# Substitutions in an antibody Fv directed at a nucleotidyltransferase domain

The target was a polymerase beta nucleotidyltransferase domain-containing protein from Bacteroidales.

Target sequence: MVGNTSTRLGLTSRHQEIIDRIFSQYPHVEEAIVFGSRAKGNHKPGSDIDIAIKGSALTREDICSLAGAFEESLLPFFVDLLAYSSISNPELKAHIDRVGITIYKQ

Starting Fv, numbered sequentially along each chain: VH: EVQLVESGGGLVQPGRSLRLSCTASGFTLSRAWMDWVRQAPGKGLEWVAEIQRSSNGGHTEYAESVKGRFTISRDDSKSIVYLQMNSLRTEDTALYYCTRLTAGLGGSGSHFGLDVWGKGTTVTVSS VL: DIQMTQSPSSVSASVGDRVTITCRASQSIGDSVNWYQQKPGKAPKLLIYKASNLASGVPSRFSGSGSGTDFTLTISSLQPEDFASYFCQQNYSLRPTFGGGTKVEME

Computed backbone of the complex, before any changes:
């Protein structure tokens, strides 16, 4: 299931391996959900990938550290991270809940 | 070459509004998380607000002392971050700094701290 | 919010002295502490991130330590340019609060 969704999101198997390895180093990350243009299927080549992170123990430090890990990785696009629990905009939350695609789960 | 320049400070009466601007140069504002930090005369630093990079929907967070009265926003096309300050109180009197949160810089860089600061703009709230 | 209690509020010291500044968090925050230096009339400057990592360009006489609730900034041999105020900041919660500051001044 996750492998097919990676291809739909414009991610190669190598991209998914990098993503998995990074998230696996952060035990507070329970689930990572792609949203935005990649989840809608209307992204342009090289578009950023928007990811909402779920985890009851996630900290600001985790999010900042994950952002750094992705910036240092070999991924050819930017990864934008957002803690799901910190979302106050109900339209954004509804979008993620409705069209979000899980790419990592513990 | 990286610079942040604050403007819009001044003297205002309690209950009035003021909008601060922070003009960024030397880096791509749309990729940055940006914060406001204030310092009352002779006092310490107080974190005020943060706005994440715009592709995250511009997610914001506020200090409890300003939540509901202040709004942080950004215009990435102009490379400007704003702080709209409504219902101003005398305790909001301070030097307001615009600052950049380091994110994703890698190596020995500081990507968890406020690494670039402006010189600040003074807000005085007095009758 | 997480309270950061910084001590001492001021210290008088001479060039060459070892200076130690402490910061205590109201709850365990792992190593999620930054330290800043502010010289009179100037904006703050990041010194230490994640409790013990030196920011770019910071002299090796500065060091940070601690985990959990208790954190320390140490200047191993005070230089004339180190007379300034120092602030800790927690980076654990969504509202990254500062400590009250420590002024290091010439004896």
């Amino acid at each position: 299931m996750v492998g097919n969704t990676s291809t739909r999101l414009g991610l190669t198997s190598r991209h998914q391996e990098i993503i998995d390895r990074i998230f696996s180093q952060y035990p507070h990350v329970e689930e990572a959900i792609v949203f935005g243009s990649r989840a809608k299927g209307n992204h342009k080549p090289g578009s950023d990938i928007d990811i909402a992170i779920k985890g009851s123990a996630l900290t600001r430090e985790d999010i900042c550290s994950l952002a750094g890990a992705f910036e240092e990785s070999l991924l050819p696009f930017f990864v934008d991270l957002l803690a799901y629990s910190s979302i106050s905009n109900p339209e954004l939350k509804a979008h993620i809940d409705r069209v979000g695609i899980t790419i990592y789960k513990q | 070459e990286v610079q942040l320049v604050e403007s819009g400070g001044g003297l205002v009466q309690p209950g009035r509004s003021l909008r601060l601007s922070c003009t960024a140069s030397g880096f791509t504002l749309s990729r940055a998380w940006m914060d406001w930090v204030r310092q009352a005369p002779g006092k310490g630093l107080e974190w005020v607000a943060e706005i994440q990079r715009s592709s995250n929907g511009g997610h914001t967070e506020y200090a409890e002392s300003v939540k509901g009265r202040f709004t942080i926003s950004r215009d990435d096309s102009k490379s400007i971050v704003y702080l709209q300050m409504n219902s101003l109180r005398t305790e909001d009197t301070a030097l307001y700094y615009c600052t950049r949160l380091t994110a994703g810089l890698g190596g020995s860089g500081s990507h968890f701290g406020l690494d670039v600061w402006g010189k600040g703009t003074t807000v005085t709230v007095s009758s | 919010d997480i309270q950061m209690t910084q001590s001492p509020s001021s210290v008088s010291a001479s060039v060459g002295d070892r200076v130690t500044i402490t910061c205590r968090a109201s709850q365990s925050i792992g190593d999620s502490v930054n330290w800043y230096q502010q010289k009179p009339g100037k904006a703050p400057k990041l010194l230490i991130y994640k409790a013990s990592n030196l920011a770019s360009g910071v002299p090796s006489r500065f060091s940070g330590s601690g985990s959990g609730t208790d954190f320390t900034l140490t200047i191993s041999s005070l230089q004339p340019e180190d007379f300034a105020s120092y602030f800790c900041q927690q980076n654990y919660s969504l509202r990254p609060t500062f400590g009250g500051g420590t002024k290091v001044e010439m004896e």

All structures were computed, and the effect of each substitution was judged from the predicted interface rather than measured.

## 1. Light S32->N and light P96->T

Combining light S32->N in CDR-L1 with light P96->T in CDR-L3 gave a design predicted to bind more weakly than the starting Fv. The serine had hydrogen-bonded to target E61, and the proline had rested against target R60. The variant could not be placed reliably, so its contacts offered no explanation. The starting Fv remained the working design.

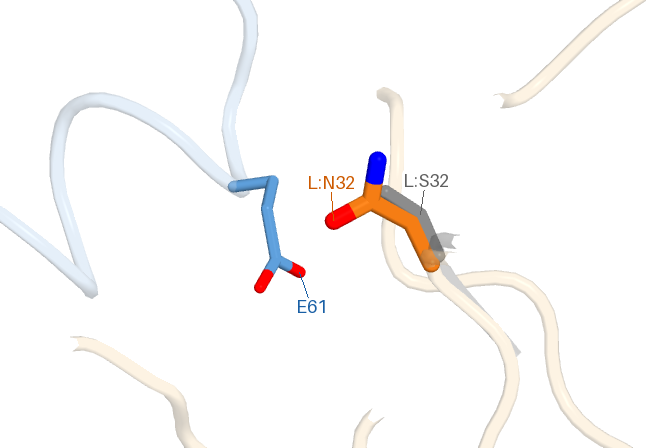
Light S32->N near target E61, with the variant laid onto the earlier pose, the old side chain in gray, the new in orange and the target in blue. Here and below, any dashes link polar atoms that lie close in one sampled model; some don't hold up in repeat predictions, and the text doesn't count them.

## 2. Heavy S55->R and light S32->D

With heavy S55->R in CDR-H2 and light S32->D, the Fv was predicted to bind worse. The heavy serine had hydrogen-bonded to target D80, and the light serine to target E61. An aspartate might have repelled that glutamate, but no dependable pose emerged and either substitution could have been responsible. Neither was kept.

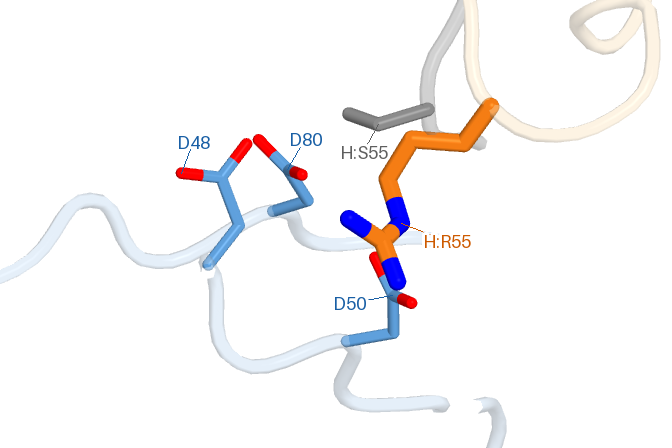
Heavy S55->R, superimposed on the earlier pose, with target D48, D50 and D80.

## 3. Heavy G57->I and heavy A103->P

Heavy G57->I in CDR-H2 and heavy A103->P in CDR-H3 were together predicted to tighten binding. The glycine had made no lasting contact, whereas isoleucine packed against target F35 and L82. Heavy position 103 had no persistent contact before or after, and heavy S55 lost its hydrogen bond to target D80.

Burial of hydrophobic surface was a plausible source of the gain, although proline may also have stiffened its loop. Both substitutions entered the working design.

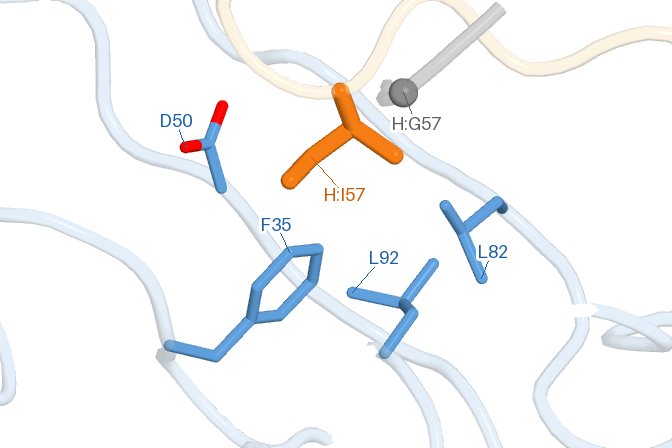
Heavy G57->I with target F35, D50, L82 and L92.

## 4. Heavy G104->P and light K50->Q

The design carrying heavy G104->P in CDR-H3 and light K50->Q in CDR-L2 was predicted to bind more weakly. Proline reached target S65, where glycine had held no stable contact. However, the lysine had packed against target E61 and formed a salt bridge with it, and neutral glutamine only grazed that residue. The lost charge pair may have outweighed the new packing, and the design was set aside.

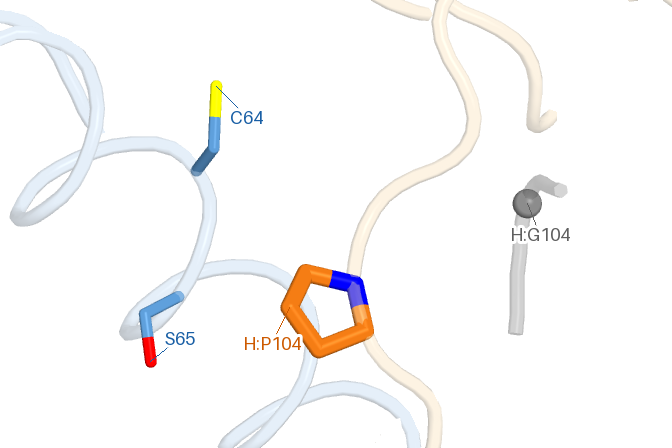
Heavy G104->P beside target C64 and S65, with the old binder laid onto the new pose.

## 5. Heavy R53->N and light S32->H

After heavy R53->N in CDR-H2 and light S32->H, predicted binding was far weaker. The arginine had lain against target F78 while forming a salt bridge with target D80, a role for which asparagine lacked both reach and charge. Histidine, meanwhile, put a ring where a small hydroxyl had bonded to target E61. With no trustworthy pose, these remained only possible causes. The working design stood.

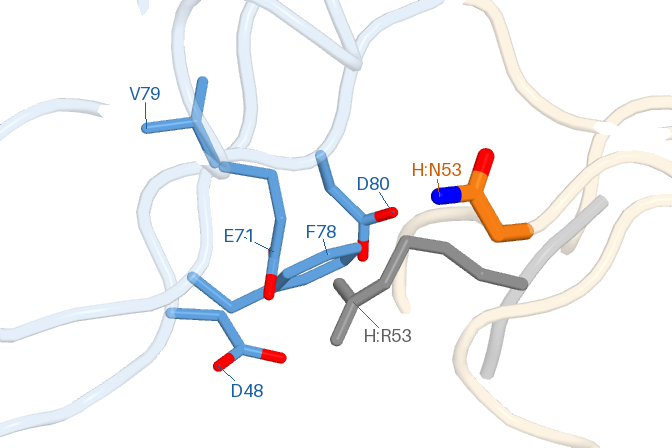
Heavy R53->N with target D48, E71, F78, V79 and D80.

## 6. Heavy E50->D and light S93->E

Heavy E50->D in CDR-H2, paired with light S93->E in CDR-L3, yielded an Fv predicted to bind much worse. Heavy E50 had formed a salt bridge with target R60, which light S93 had only brushed. Aspartate kept the charge but, being a methylene shorter, may have failed to span the gap. The new pose was uncertain, and an effect of the added light-chain charge could not be excluded. Both were discarded.

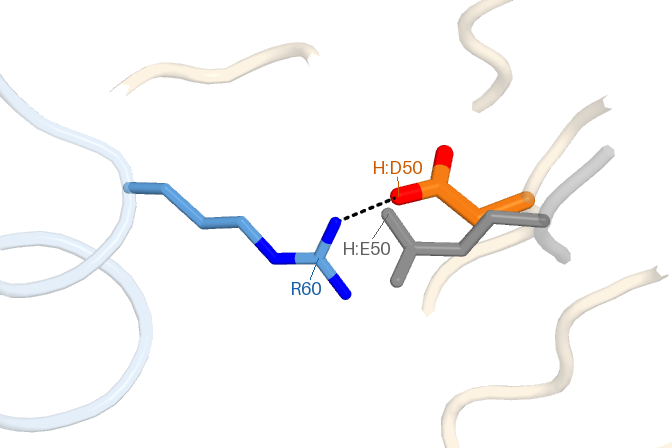
Heavy E50->D and target R60.

## 7. Light P96->R

Made alone, light P96->R was predicted to weaken binding. Proline had packed against target R60, but arginine found no steady partner, and the Fv adopted a different pose. A long cationic side chain was probably ill suited to a site beside the target's arginine. Threonine had also appeared here in a weaker design, consistent with a preference for the compact proline ring, which was retained.

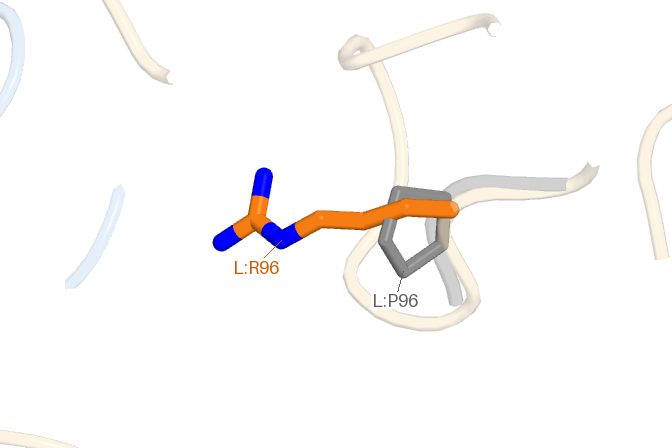
Light P96->R, with the old binder laid onto the new pose and no target residue near enough to draw.

## 8. Light L94->F

With light L94->F in CDR-L3, the Fv was predicted to bind more tightly. Leucine had contacted target R60 and S86, while phenylalanine spread across target T59, R60, I63 and A83. Elsewhere, the heavy G106 backbone gained a hydrogen bond to target E72, and light N91 settled against target E61.

The gain could be assigned to this lone substitution, probably because the broad ring covered the largely nonpolar patch more fully. It was carried forward.

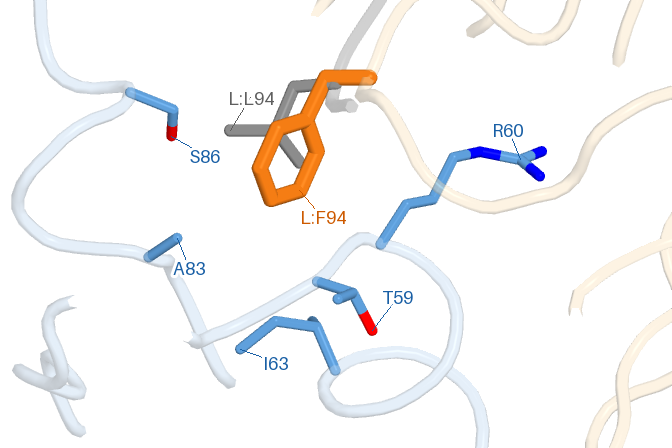
Light L94->F among target T59, R60, I63, A83 and S86.

## 9. Heavy G107->K and light N91->S

Heavy G107->K in CDR-H3 and light N91->S in CDR-L3 produced a design predicted to bind better. The asparagine had hydrogen-bonded to target R60 and joined target E61 backbone to backbone. Serine instead used its backbone to bond to target R60 and its hydroxyl to bond to target E61, against which it still packed. The lysine made no lasting contact, and the glycine's backbone bond to target E72 disappeared.

Heavy W33 gained packing with target R60, as did heavy P103 with target C64, while light K50 lost its packing with target E61. The smaller serine may have let the loops resettle, but its effect was not isolated. This became the working design.

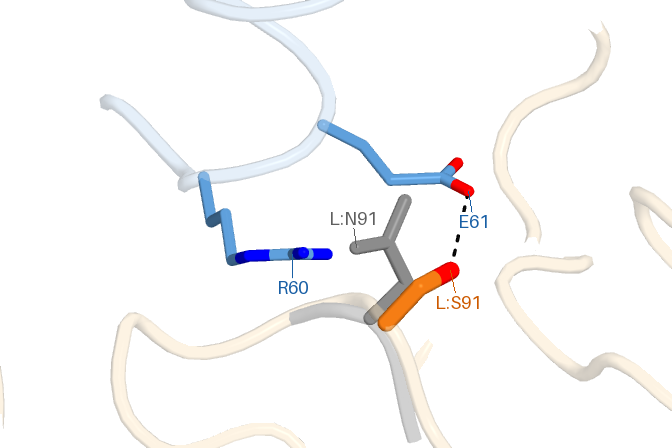
Light N91->S beside target R60 and E61.

## 10. Heavy F112->G and light Y92->H

Introducing heavy F112->G in CDR-H3 with light Y92->H in CDR-L3 led to tighter predicted binding. Phenylalanine had lain across target E61, C64 and S65, whereas glycine hydrogen-bonded through its backbone to target R60 and E61. Histidine preserved the tyrosine's packing with target T59 and its backbone bond to target R60.

Light K50 regained packing with target E61, light S91 formed a backbone bond to it, and the like charge of light D31 was no longer close to it. Light F94 also reached target S86, although packing was lost between heavy W33 and target R60, and between heavy L105 and target E72. Removing the heavy-chain ring may have let the main chain approach the target helix. The substitutions were adopted as a pair.

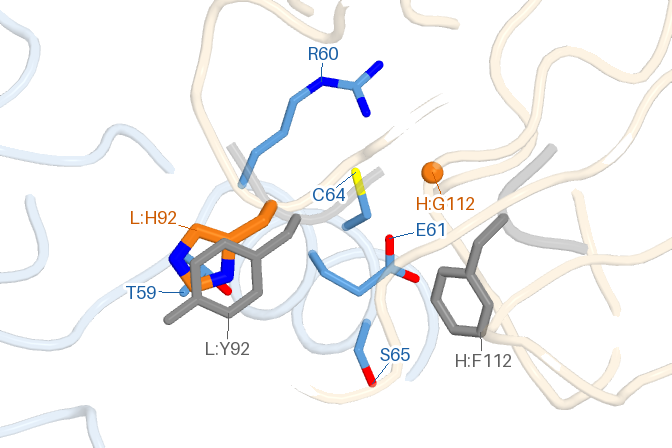
Heavy F112->G and light Y92->H with target T59, R60, E61, C64 and S65.

## 11. Heavy Q52->F and heavy S55->H

The CDR-H2 substitutions heavy Q52->F and heavy S55->H left predicted binding essentially unchanged. Glutamine had skimmed target L81 and L82, and phenylalanine made similarly marginal contact with target L81 and S86. The serine had by then recovered its hydrogen bond to target D80, which histidine exchanged for packing with target D48. The extra bulk apparently offered no net advantage and was not kept.

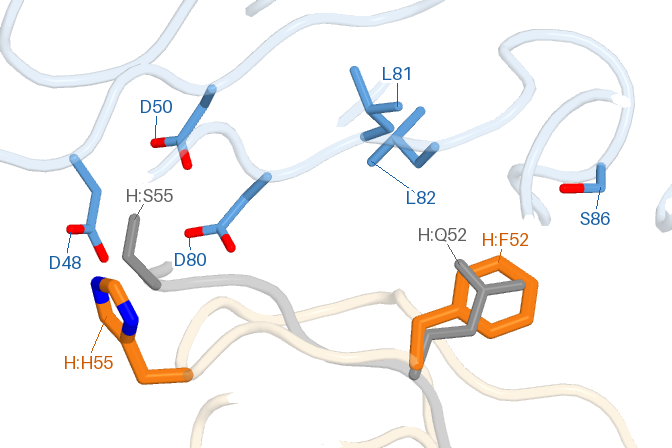
Heavy S55->H and heavy Q52->F with target D48, D50, D80, L81, L82 and S86.

## 12. Heavy L101->V

An Fv with heavy L101->V in CDR-H3 was predicted to bind about as well as the working design. Both side chains only grazed target R60 and C64, suggesting that little depended on the difference in length. The hydrogen bond from heavy S55 to target D80 vanished without evident cost. Leucine stayed.

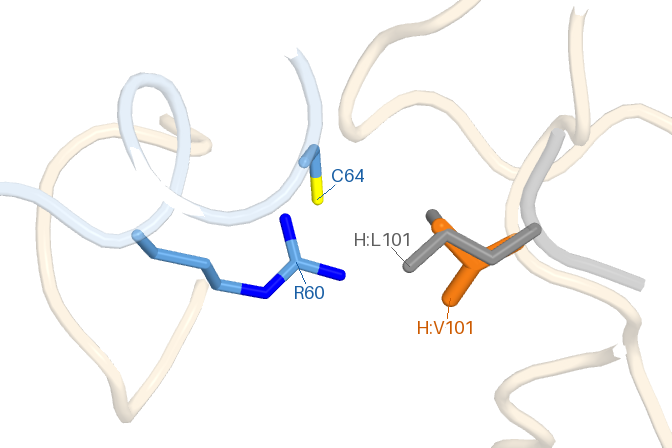
Heavy L101->V near target R60 and C64.

## 13. Heavy R53->I and heavy G112->N

Heavy R53->I together with heavy G112->N was predicted to make binding worse. Isoleucine packed against target F78 but could not replace the salt bridge to target D80. Asparagine bonded to target E61 and touched target C64, in place of glycine's backbone bonds to target R60 and E61.

Heavy W33 regained contact with target R60, but heavy N56 lost a hydrogen bond to target D50, and heavy H59 and light K50 lost packing with target L82 and E61, respectively. The cost may have been shared between the two sites, and neither substitution was retained.

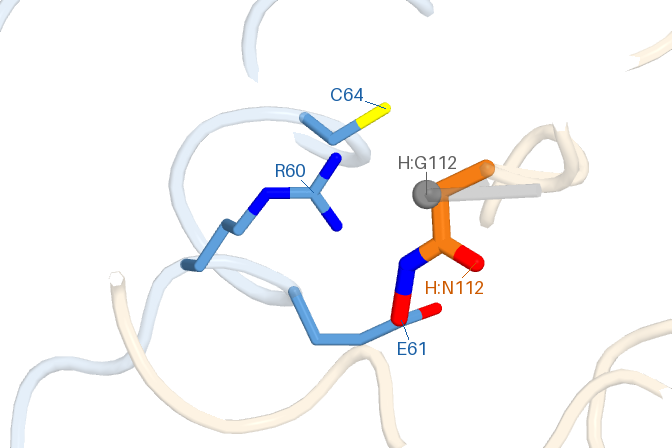
Heavy G112->N with target R60, E61 and C64.

## 14. Heavy E50->K and heavy H59->Y

With heavy E50->K and heavy H59->Y, both in CDR-H2, the design was predicted to bind far more weakly. The salt bridge to target R60 was gone, and lysine had no stable partner. Histidine had packed against target L82 and S86 and hydrogen-bonded to the latter. In an altered pose, tyrosine met target I63 and C64 and bonded to the backbone of target L81. Charge reversal opposite the arginine was a likely cause, though the larger ring may have contributed. The working design was unchanged.

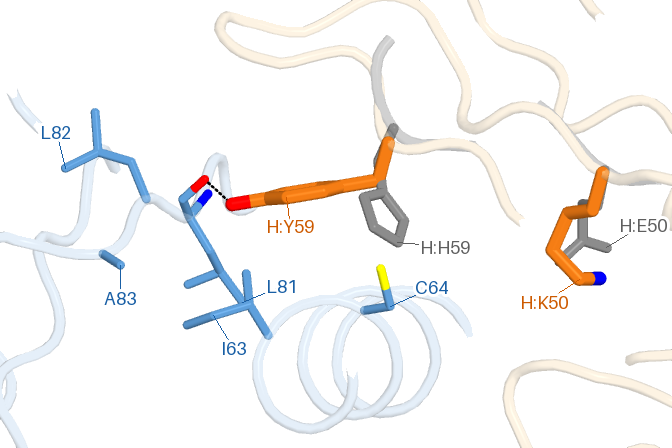
Heavy H59->Y and heavy E50->K with target I63, C64, L81, L82 and A83, the old binder superimposed on the new pose.

## 15. Light H92->S and light F94->E

Light H92->S and light F94->E gave much worse predicted binding. Serine kept the backbone bond to target R60 but lost the packing with target T59. Glutamate touched and hydrogen-bonded to target S86, abandoning the rest of the patch that phenylalanine had covered.

Heavy S110 gained contact with target S65, while backbone bonds from heavy G112 to target R60 and from light S91 to target E61 were lost. Polar side chains were probably poor replacements for the rings, and both were dropped.

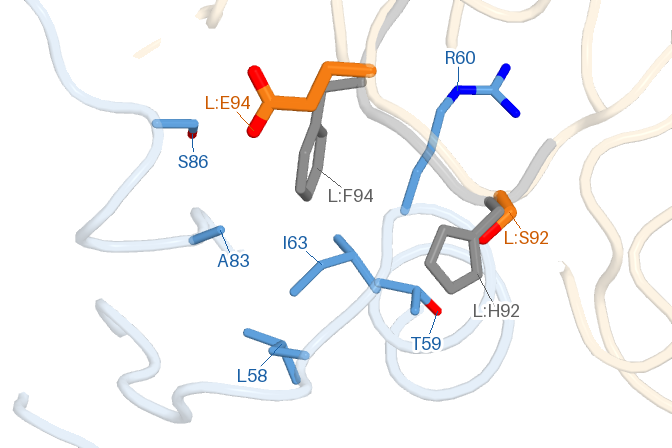
Light F94->E and light H92->S with target L58, T59, R60, I63, A83 and S86.

## The resulting Fv and the target's preferences

Design 10 was the best overall and was predicted to bind far more tightly than the starting Fv. It carried heavy G57->I, A103->P, G107->K and F112->G, with light N91->S, Y92->H and L94->F.

Final sequence: VH: EVQLVESGGGLVQPGRSLRLSCTASGFTLSRAWMDWVRQAPGKGLEWVAEIQRSSNIGHTEYAESVKGRFTISRDDSKSIVYLQMNSLRTEDTALYYCTRLTPGLGKSGSHGGLDVWGKGTTVTVSS VL: DIQMTQSPSSVSASVGDRVTITCRASQSIGDSVNWYQQKPGKAPKLLIYKASNLASGVPSRFSGSGSGTDFTLTISSLQPEDFASYFCQQSHSFRPTFGGGTKVEME

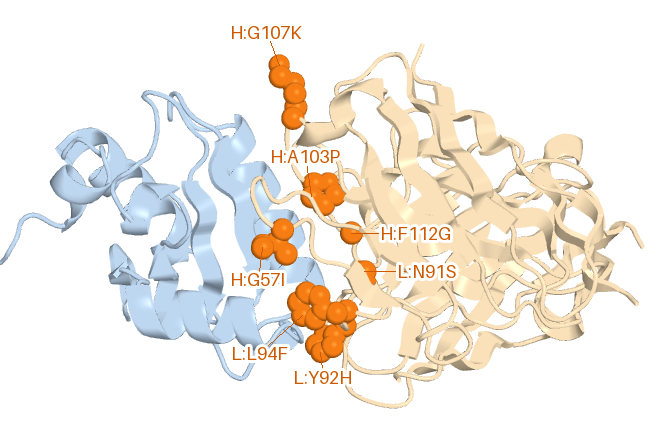
The final complex, with the target in pale blue, the binder in pale orange and side chains differing from the start as orange spheres.

The predictions favored an interface centered on target R60 and E61. The arginine was met by glutamate at heavy 50, proline at light 96 and the backbone of light 92, and the glutamate by serine at light 91 and lysine at light 50. Glycine at heavy 112 offered its backbone to both. The clearest individual gain came from phenylalanine at light 94, over target T59, R60, I63, A83 and S86.

Around the target's strands, the favored designs had arginine at heavy 53 opposite target D80, histidine at heavy 59 against target L82 and S86, and hydrophobic isoleucine at heavy 57, which finally lay against target L92. The changes at heavy 52, 55 and 101 in designs 11 and 12 made little difference.

The predictions argued against arginine at light 96 and, less certainly because the substitutions came in pairs, against shortening or reversing the acid at heavy 50, removing the positive charge at heavy 53 or light 50, enlarging the serine at light 32, and placing an acid at light 94.